Nanobody design against Caenorhabditis elegans profilin-2

The target was profilin-2 from Caenorhabditis elegans, a member of a family of small actin-binding proteins. The site lay across the helices near its two ends and the short C-terminal tail.

Target sequence: MSGWDDYIKLLFGKSPAIKRAAIIGSDGSVWARSGDANAFRATEVELKRFAALFNDINSVPGTGADLEEIHYIVPRVEEKLIFGKKEQTGFFAAKTNQAIVIAMYEGDNAQSASVRAGVEYIAQYLASSGY

Starting nanobody (VHH): AVQLQASGGGFVQPGGSLRLSCAASGFEFIVSMMGWFRQAPGKEREFVSAIRSPGSRTYYADSVKGRFTISRDNSKNTVYLQMNSLRAEDTATYYCARQSKPRGIEYFRSGLDLVWGQGTQVTVSS

Backbone model:
Amino acid sequence: MSGWDDYIKLLFGKSPAIKRAAIIGSDGSVWARSGDANAFRATEVELKRFAALFNDINSVPGTGADLEEIHYIVPRVEEKLIFGKKEQTGFFAAKTNQAIVIAMYEGDNAQSASVRAGVEYIAQYLASSGY
Amino acid sequence: AVQLQASGGGFVQPGGSLRLSCAASGFEFIVSMMGWFRQAPGKEREFVSAIRSPGSRTYYADSVKGRFTISRDNSKNTVYLQMNSLRAEDTATYYCARQSKPRGIEYFRSGLDLVWGQGTQVTVSS
Repeated sequence: MSGWDDYIKLLFGKSPAIKRAAIIGSDGSVWARSGDANAFRATEVELKRFAALFNDINSVPGTGADLEEIHYIVPRVEEKLIFGKKEQTGFFAAKTNQAIVIAMYEGDNAQSASVRAGVEYIAQYLASSGY
Repeated sequence: AVQLQASGGGFVQPGGSLRLSCAASGFEFIVSMMGWFRQAPGKEREFVSAIRSPGSRTYYADSVKGRFTISRDNSKNTVYLQMNSLRAEDTATYYCARQSKPRGIEYFRSGLDLVWGQGTQVTVSS
């Protein structure tokens, strides 16, 4: 999975508001994650539960979502996209057939737009590549 | 501006080897399918090989399978074509190509809507 780190770097380049990121398999397995000062700290157990949210995505706004032991409200979902928010932080997660692209961000609504665009850009490319 | 600069062509005897390089800039390399086409005098440009990331998925024309190997180095934004066991019929101008829209391999093989680099000449002759 060594080539997957390149996509983490590209995702960080899409918005300075992105603070942590990961690409995981639809089963919750980690394909790549940001490290060092930007360490993405969700466990594989937590990521398995998180990935399963996409199996019943319309119920997610009622329960919220957890990542890195942080609970996020989910104001709404789209077919393959979950947006989570907590105060001035949040996340976007986009699912393909085999992968989920996750970016954790800090900032207001204006900054969240660039984060969403970056996440969807990577997810669309992975989907076109057979993932 | 998008730039694709192919190099490494030359004269080689049958059975010899050459390595072509294509240095790329001006676009997001790791989200692009890259590849090679060739054109002999009087013939149409034909697909040779393609590679996409991630997973290093590779594709080859039947005429070059087992003899040519495509690879990419994402840290250098460069695609390579290692050509072994060269034959006279491999003589052509070789072009590096980039798929600008995220589409499948069959669309790439068609040669439509690709961005082309300058060619590099490969001549296989005694």

Every structure and binding effect here was predicted by computation, and none was measured. Numbering runs sequentially along each chain, with no antibody scheme applied. All changes were to the binder, in its recognition loops CDR1, CDR2 and CDR3, and each trial was built on and compared with the best design so far.

1. Glu28→Ile + Ser32→Met made two CDR1 positions hydrophobic. The starting design could not be placed reliably on the target, so the old residues had no assignable contacts. The pair impaired predicted binding and was dropped. The variant had no reliable placement either, which left no structural explanation.

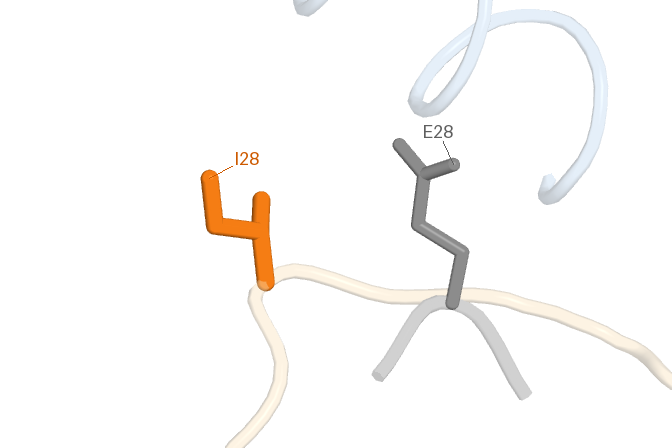
Glu28→Ile, with the old binder laid onto the new pose, the old side chain gray and the new one orange; target residues, blue in close-ups, are too distant to be drawn here. Throughout, dashed lines are the polar contacts of just the one model drawn; only those that persist from model to model count as bonds in the text.

2. Glu28→Asp shortened the same CDR1 side chain, whose contacts were unknown, by one methylene while keeping its charge. Predicted binding strength grew slightly, and the change was kept. The binder now had a definable pose, with Asp28 forming a salt bridge to target Lys14, hydrogen bonding to target Tyr121 and resting against that tyrosine and target Leu10. A short carboxylate plausibly suited a spot offering both a positive charge and a hydroxyl.

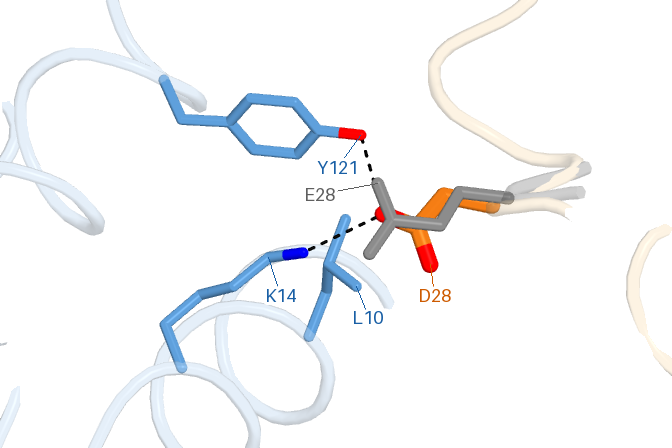
Glu28→Asp with target Leu10, Lys14 and Tyr121.

3. Ser53→Asn + Pro102→Phe altered CDR2 and CDR3. Ser53 had made backbone hydrogen bonds to target Tyr7 and Tyr125, plus a further hydrogen bond to Tyr7, while Pro102 had only grazed target Gln124, Tyr125 and Ser128. The predicted effect on binding was strongly favorable, and both changes were carried forward. Asn53 kept only the backbone bond to Tyr125, and Phe102 lay against target Tyr121, Gln124 and Tyr125. Burying an aromatic ring against two tyrosines probably outweighed the lost hydrogen bonds, although neither change was tested alone.

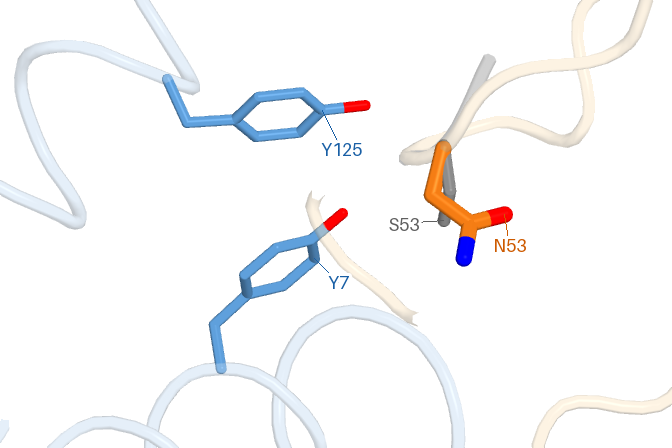
Ser53→Asn with target Tyr7 and Tyr125.

4. Val31→Leu + Leu112→Ser involved a CDR1 valine that sat against target Tyr7, Tyr121 and Tyr125, and a CDR3 leucine with no lasting target contact. Against the best design so far, modelled binding was judged far worse, and the pair was discarded. Leu31 additionally reached target Leu10, Ser112 stayed out of the interface, and binder Phe102 picked up target Ser128. However, binder Asp28 lost its packing against Leu10 and Tyr121 and its hydrogen bond to the latter. The longer leucine may have crowded it out.

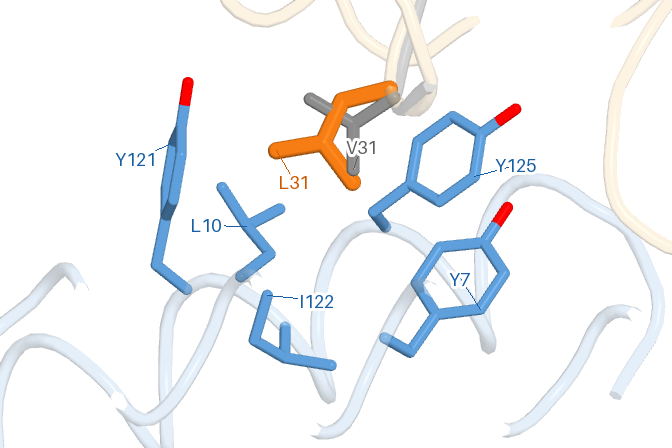
Val31→Leu with target Tyr7, Leu10, Tyr121, Ile122 and Tyr125.

5. Ser32→Ala + Asn53→Val replaced a CDR1 serine that brushed target Tyr125 and a CDR2 asparagine with a backbone hydrogen bond to the same tyrosine. Predicted binding afterward was, tentatively, unchanged, so Ser32 and Asn53 stayed. Both contacts survived, though binder Val31 lost touch with target Tyr7. A backbone bond needs no particular side chain, which may explain the tolerance at position 53.

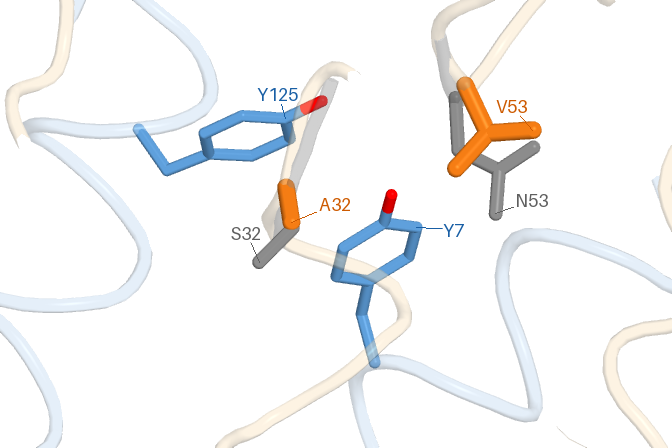
Ser32→Ala + Asn53→Val with target Tyr7 and Tyr125.

6. Val31→Ala + Arg52→Gln trimmed the valine lying against target Tyr7, Tyr121 and Tyr125, and replaced a CDR2 arginine that touched target Ser129 and hydrogen bonded to the backbone of target Ser128. Together they slightly improved predicted binding and were kept. Ala31 still met Tyr121 and Tyr125, and Gln52 retained only the packing against Ser129. Contacts were lost, so they did not explain the gain, though alanine may have fitted more easily among the rings.

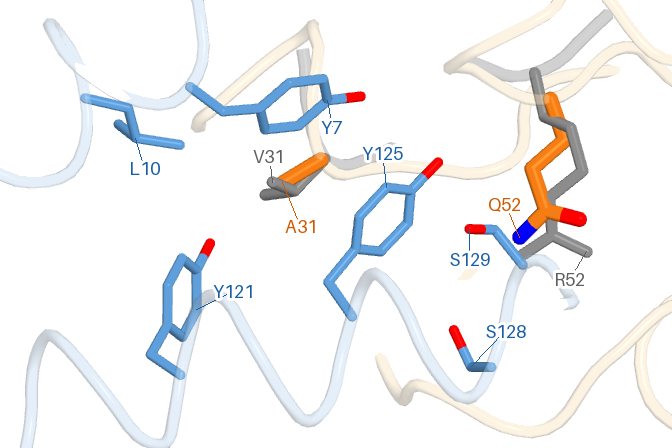
Val31→Ala + Arg52→Gln with target Tyr7, Leu10, Tyr121, Tyr125, Ser128 and Ser129.

7. Ile30→Tyr + Ala31→Val + Arg57→Ser spanned CDR1 and CDR2. Ile30 had covered target Asp6, Tyr7 and Leu10, with a backbone hydrogen bond to Tyr7. Ala31 had touched target Tyr121 and Tyr125, and Arg57 had hydrogen bonded to the backbone of target Ser129. Computed binding strength shrank sharply, and the set was dropped. No dependable pose remained. Valine at 31 had been accommodated earlier, so the bulky tyrosine or the missing arginine seemed the likelier cause.

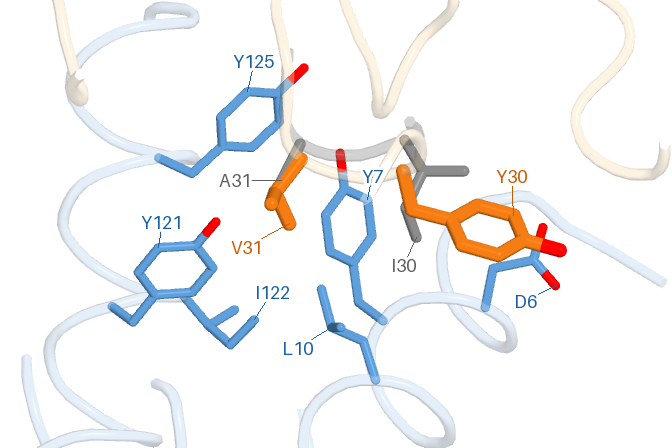
Ile30→Tyr + Ala31→Val with target Asp6, Tyr7, Leu10, Tyr121, Ile122 and Tyr125.

8. Ile30→Val + Gln52→Ser + Phe102→Ala shortened one side chain in each loop. Ile30 had rested on target Asp6, Tyr7 and Leu10, Gln52 on target Ser129, and Phe102 on target Tyr121, Gln124 and Tyr125. The prediction was unfavorable, and none was kept. Val30 no longer reached Leu10, Ser52 only skimmed Tyr125 and Ser129, and Ala102 held Tyr125 alone. New hydrogen bonds, from binder Asn53 to target Tyr7 and from the backbone of binder Pro54 to target Tyr131, apparently could not make up for the lost packing.

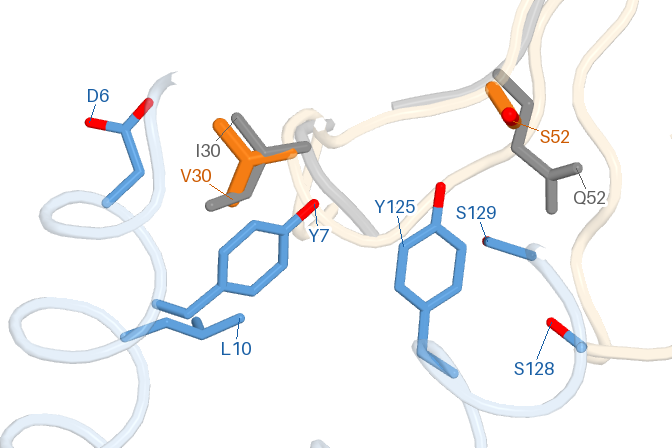
Ile30→Val + Gln52→Ser with target Asp6, Tyr7, Leu10, Tyr125, Ser128 and Ser129.

9. Met33→Ala + Lys101→Arg + Leu112→Ser changed a CDR1 methionine in marginal contact with target Tyr125 and two CDR3 residues with no stable partner on the target. Compared with the best design so far, predicted binding was judged slightly better, and all three were carried forward. Ala33 still just brushed Tyr125 and the other two remained unengaged, so the contacts offered no reason. The tolerance of Ser112 here did point toward Leu31 as the problem in trial 4.

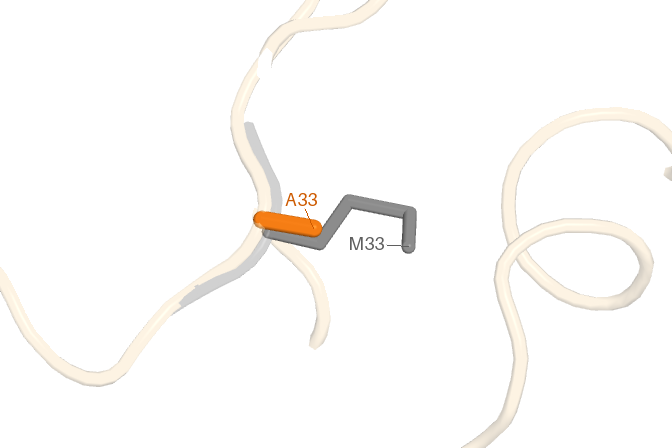
Met33→Ala, with no target residue near enough to be drawn.

10. Ser56→Gly removed a CDR2 side chain that made no persistent contact with the target. Modelled binding afterward appeared unchanged, and Ser56 stayed. Glycine made no steady contact either, although binder Gln52 gained packing against target Tyr125. Position 56 probably contributed little to the interface.

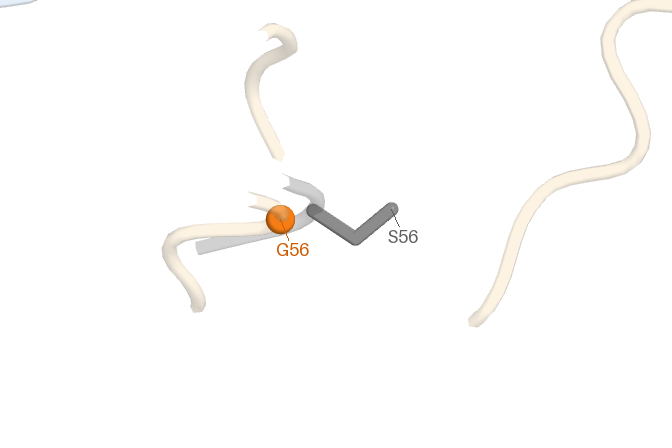
Ser56→Gly, with no target residue near enough to be drawn.

11. Ala31→Phe + Ser32→Thr + Gln52→Ser replaced the alanine seated against target Tyr121 and Tyr125, the serine at the edge of that Tyr125, and the glutamine on target Ser129. The combination greatly impaired predicted binding and was discarded. The binder could no longer be placed with confidence. A phenyl ring may have been too large for the space that alanine occupied, but Ser52 had also featured in the setback of trial 8, and no change was isolated.

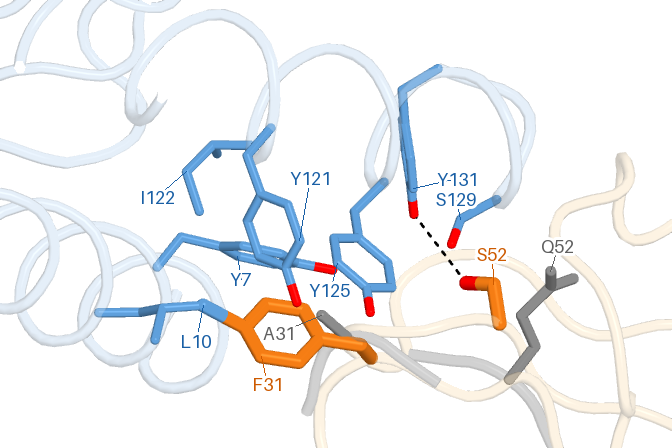
Ala31→Phe + Gln52→Ser with target Tyr7, Leu10, Tyr121, Ile122, Tyr125, Ser129 and Tyr131.

12. Ile30→Val + Ala31→Leu + Phe102→Pro altered packing on both helices. Ile30 had contacted target Asp6, Tyr7 and Leu10, while Ala31 and Phe102 had shared target Tyr121 and Tyr125, with the phenylalanine also reaching target Gln124. Expected binding strength fell steeply, and the set was dropped. There was no trustworthy pose to inspect. Crowding at 31 combined with thinner packing at 30 and 102 would fit the earlier trials.

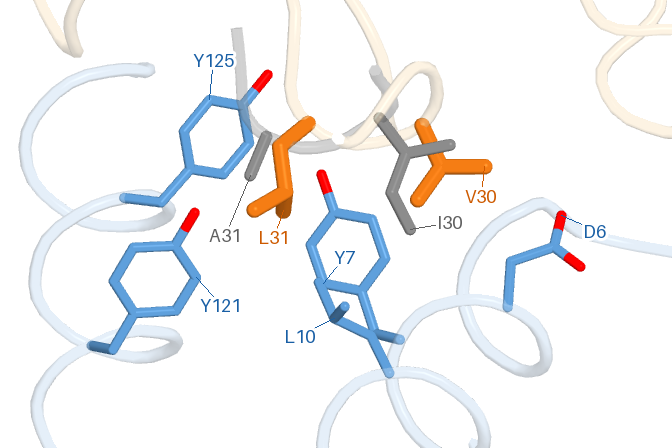
Ile30→Val + Ala31→Leu with target Asp6, Tyr7, Leu10, Tyr121 and Tyr125.

13. Ala31→Leu + Ser32→Thr + Phe102→Ala changed three residues around target Tyr125. Ser32 had touched it lightly, Ala31 and Phe102 had lain against it and target Tyr121, and Phe102 had also met target Gln124. The computed effect was strongly unfavorable, and nothing was kept. The placement was again too uncertain to assign contacts. Added bulk at 31 apparently could not stand in for the ring at 102, even though both positions faced the same tyrosines.

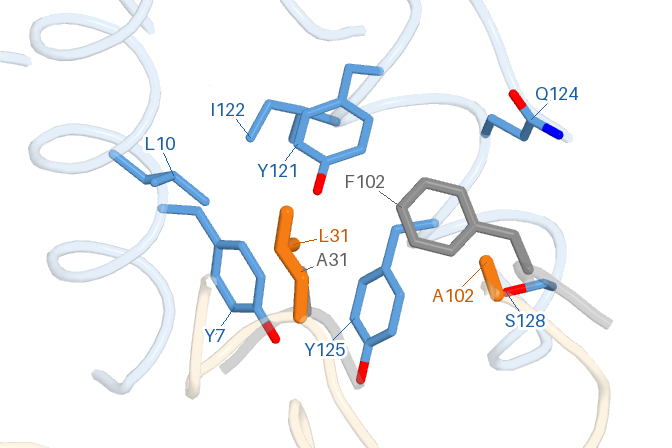
Ala31→Leu + Phe102→Ala with target Tyr7, Leu10, Tyr121, Ile122, Gln124, Tyr125 and Ser128.

14. Asn53→Ser + Phe102→Pro restored two starting residues. Asn53 had made a backbone hydrogen bond to target Tyr125, and Phe102 had covered target Tyr121, Gln124 and Tyr125. Beside the best design so far, predicted binding was judged far worse, and the pair was rejected. Ser53 regained its hydrogen bonds to target Tyr7 and binder Arg57 added contact with target Gly130, but Pro102 reached only Gln124 and Tyr125. Since position 53 had tolerated valine in trial 5, losing the ring against Tyr121 was the likelier cause.

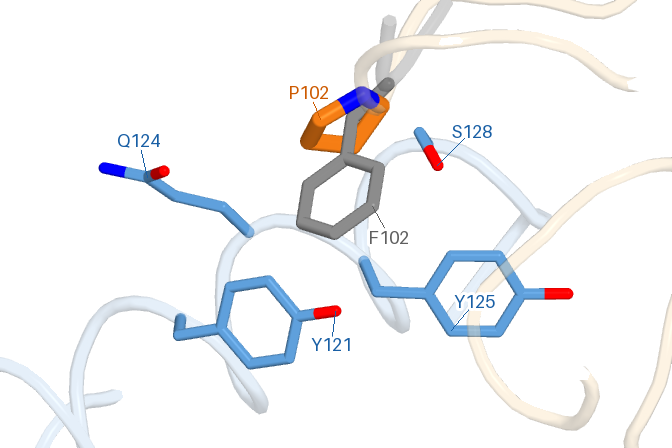
Phe102→Pro with target Tyr121, Gln124, Tyr125 and Ser128.

15. Arg57→Ser + Phe102→Gly replaced the arginine bonded to the backbone of target Ser129 and the ring lying on target Tyr121, Gln124 and Tyr125. Binding after these changes was predicted to be greatly reduced, and neither was kept. Ser57 had no lasting contact, Gly102 made only a backbone hydrogen bond to target Ser128, and binder Asp28 lost its packing against Tyr121. Binder Gln52 and Asn53 gained hydrogen bonds to target Ser129 and Tyr7, respectively. Extra polar contacts again seemed a poor substitute for packing, although losing the arginine may also have mattered.

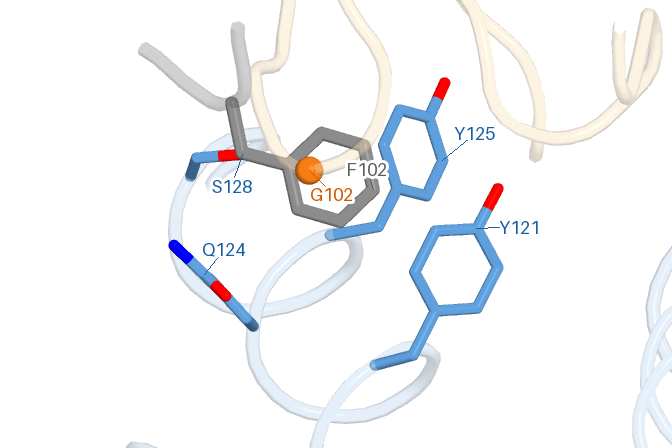
Phe102→Gly with target Tyr121, Gln124, Tyr125 and Ser128.

The best design overall came from trial 9 and carried Glu28→Asp + Val31→Ala + Met33→Ala + Arg52→Gln + Ser53→Asn + Lys101→Arg + Pro102→Phe + Leu112→Ser. Its predicted binding was far better than that of the starting design, with moderate confidence in the modelled interface.

Final sequence: AVQLQASGGGFVQPGGSLRLSCAASGFDFIASAMGWFRQAPGKEREFVSAIQNPGSRTYYADSVKGRFTISRDNSKNTVYLQMNSLRAEDTATYYCARQSRFRGIEYFRSGSDLVWGQGTQVTVSS

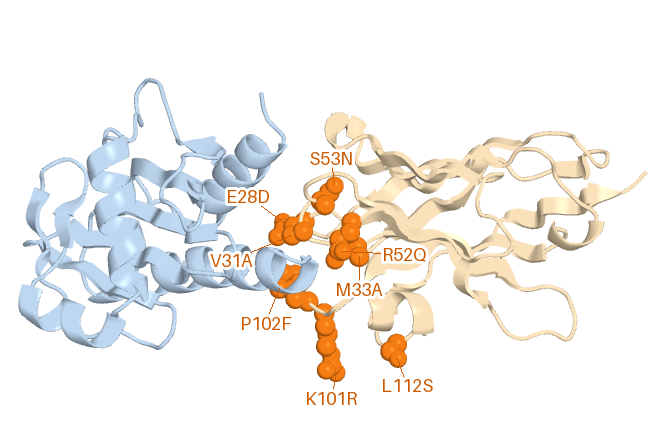
The whole final complex, with the target pale blue, the binder pale orange and the side chains that differ from the start as orange spheres.

The predictions favored a binder that covered the target's tyrosine-rich surface without crowding it. In CDR3, that meant an aromatic phenylalanine at 102 against target Tyr121, Gln124 and Tyr125. In CDR1, it meant a short acid at 28 beside target Lys14 and Tyr121, an isoleucine at 30 across target Asp6, Tyr7 and Leu10, and a small side chain at 31, with alanine retained and valine accommodated.

In CDR2, the favored design had Gln52 against target Ser129 and Arg57 bonded to that serine's backbone. Binder Pro54 sat among target Trp4, Tyr7, Leu126 and Tyr131, but was never varied. Binder position 53 bonded through its backbone and looked more tolerant, as did the peripheral positions 33, 56, 101 and 112.

The predictions disfavored every variant that removed Phe102, put leucine or phenylalanine at 31, or replaced Ile30 or Arg57. Those changes always came with others, so their individual costs remain inferences. Wherever a variant gave up the ring at 102 and gained hydrogen bonds, predicted binding still fell.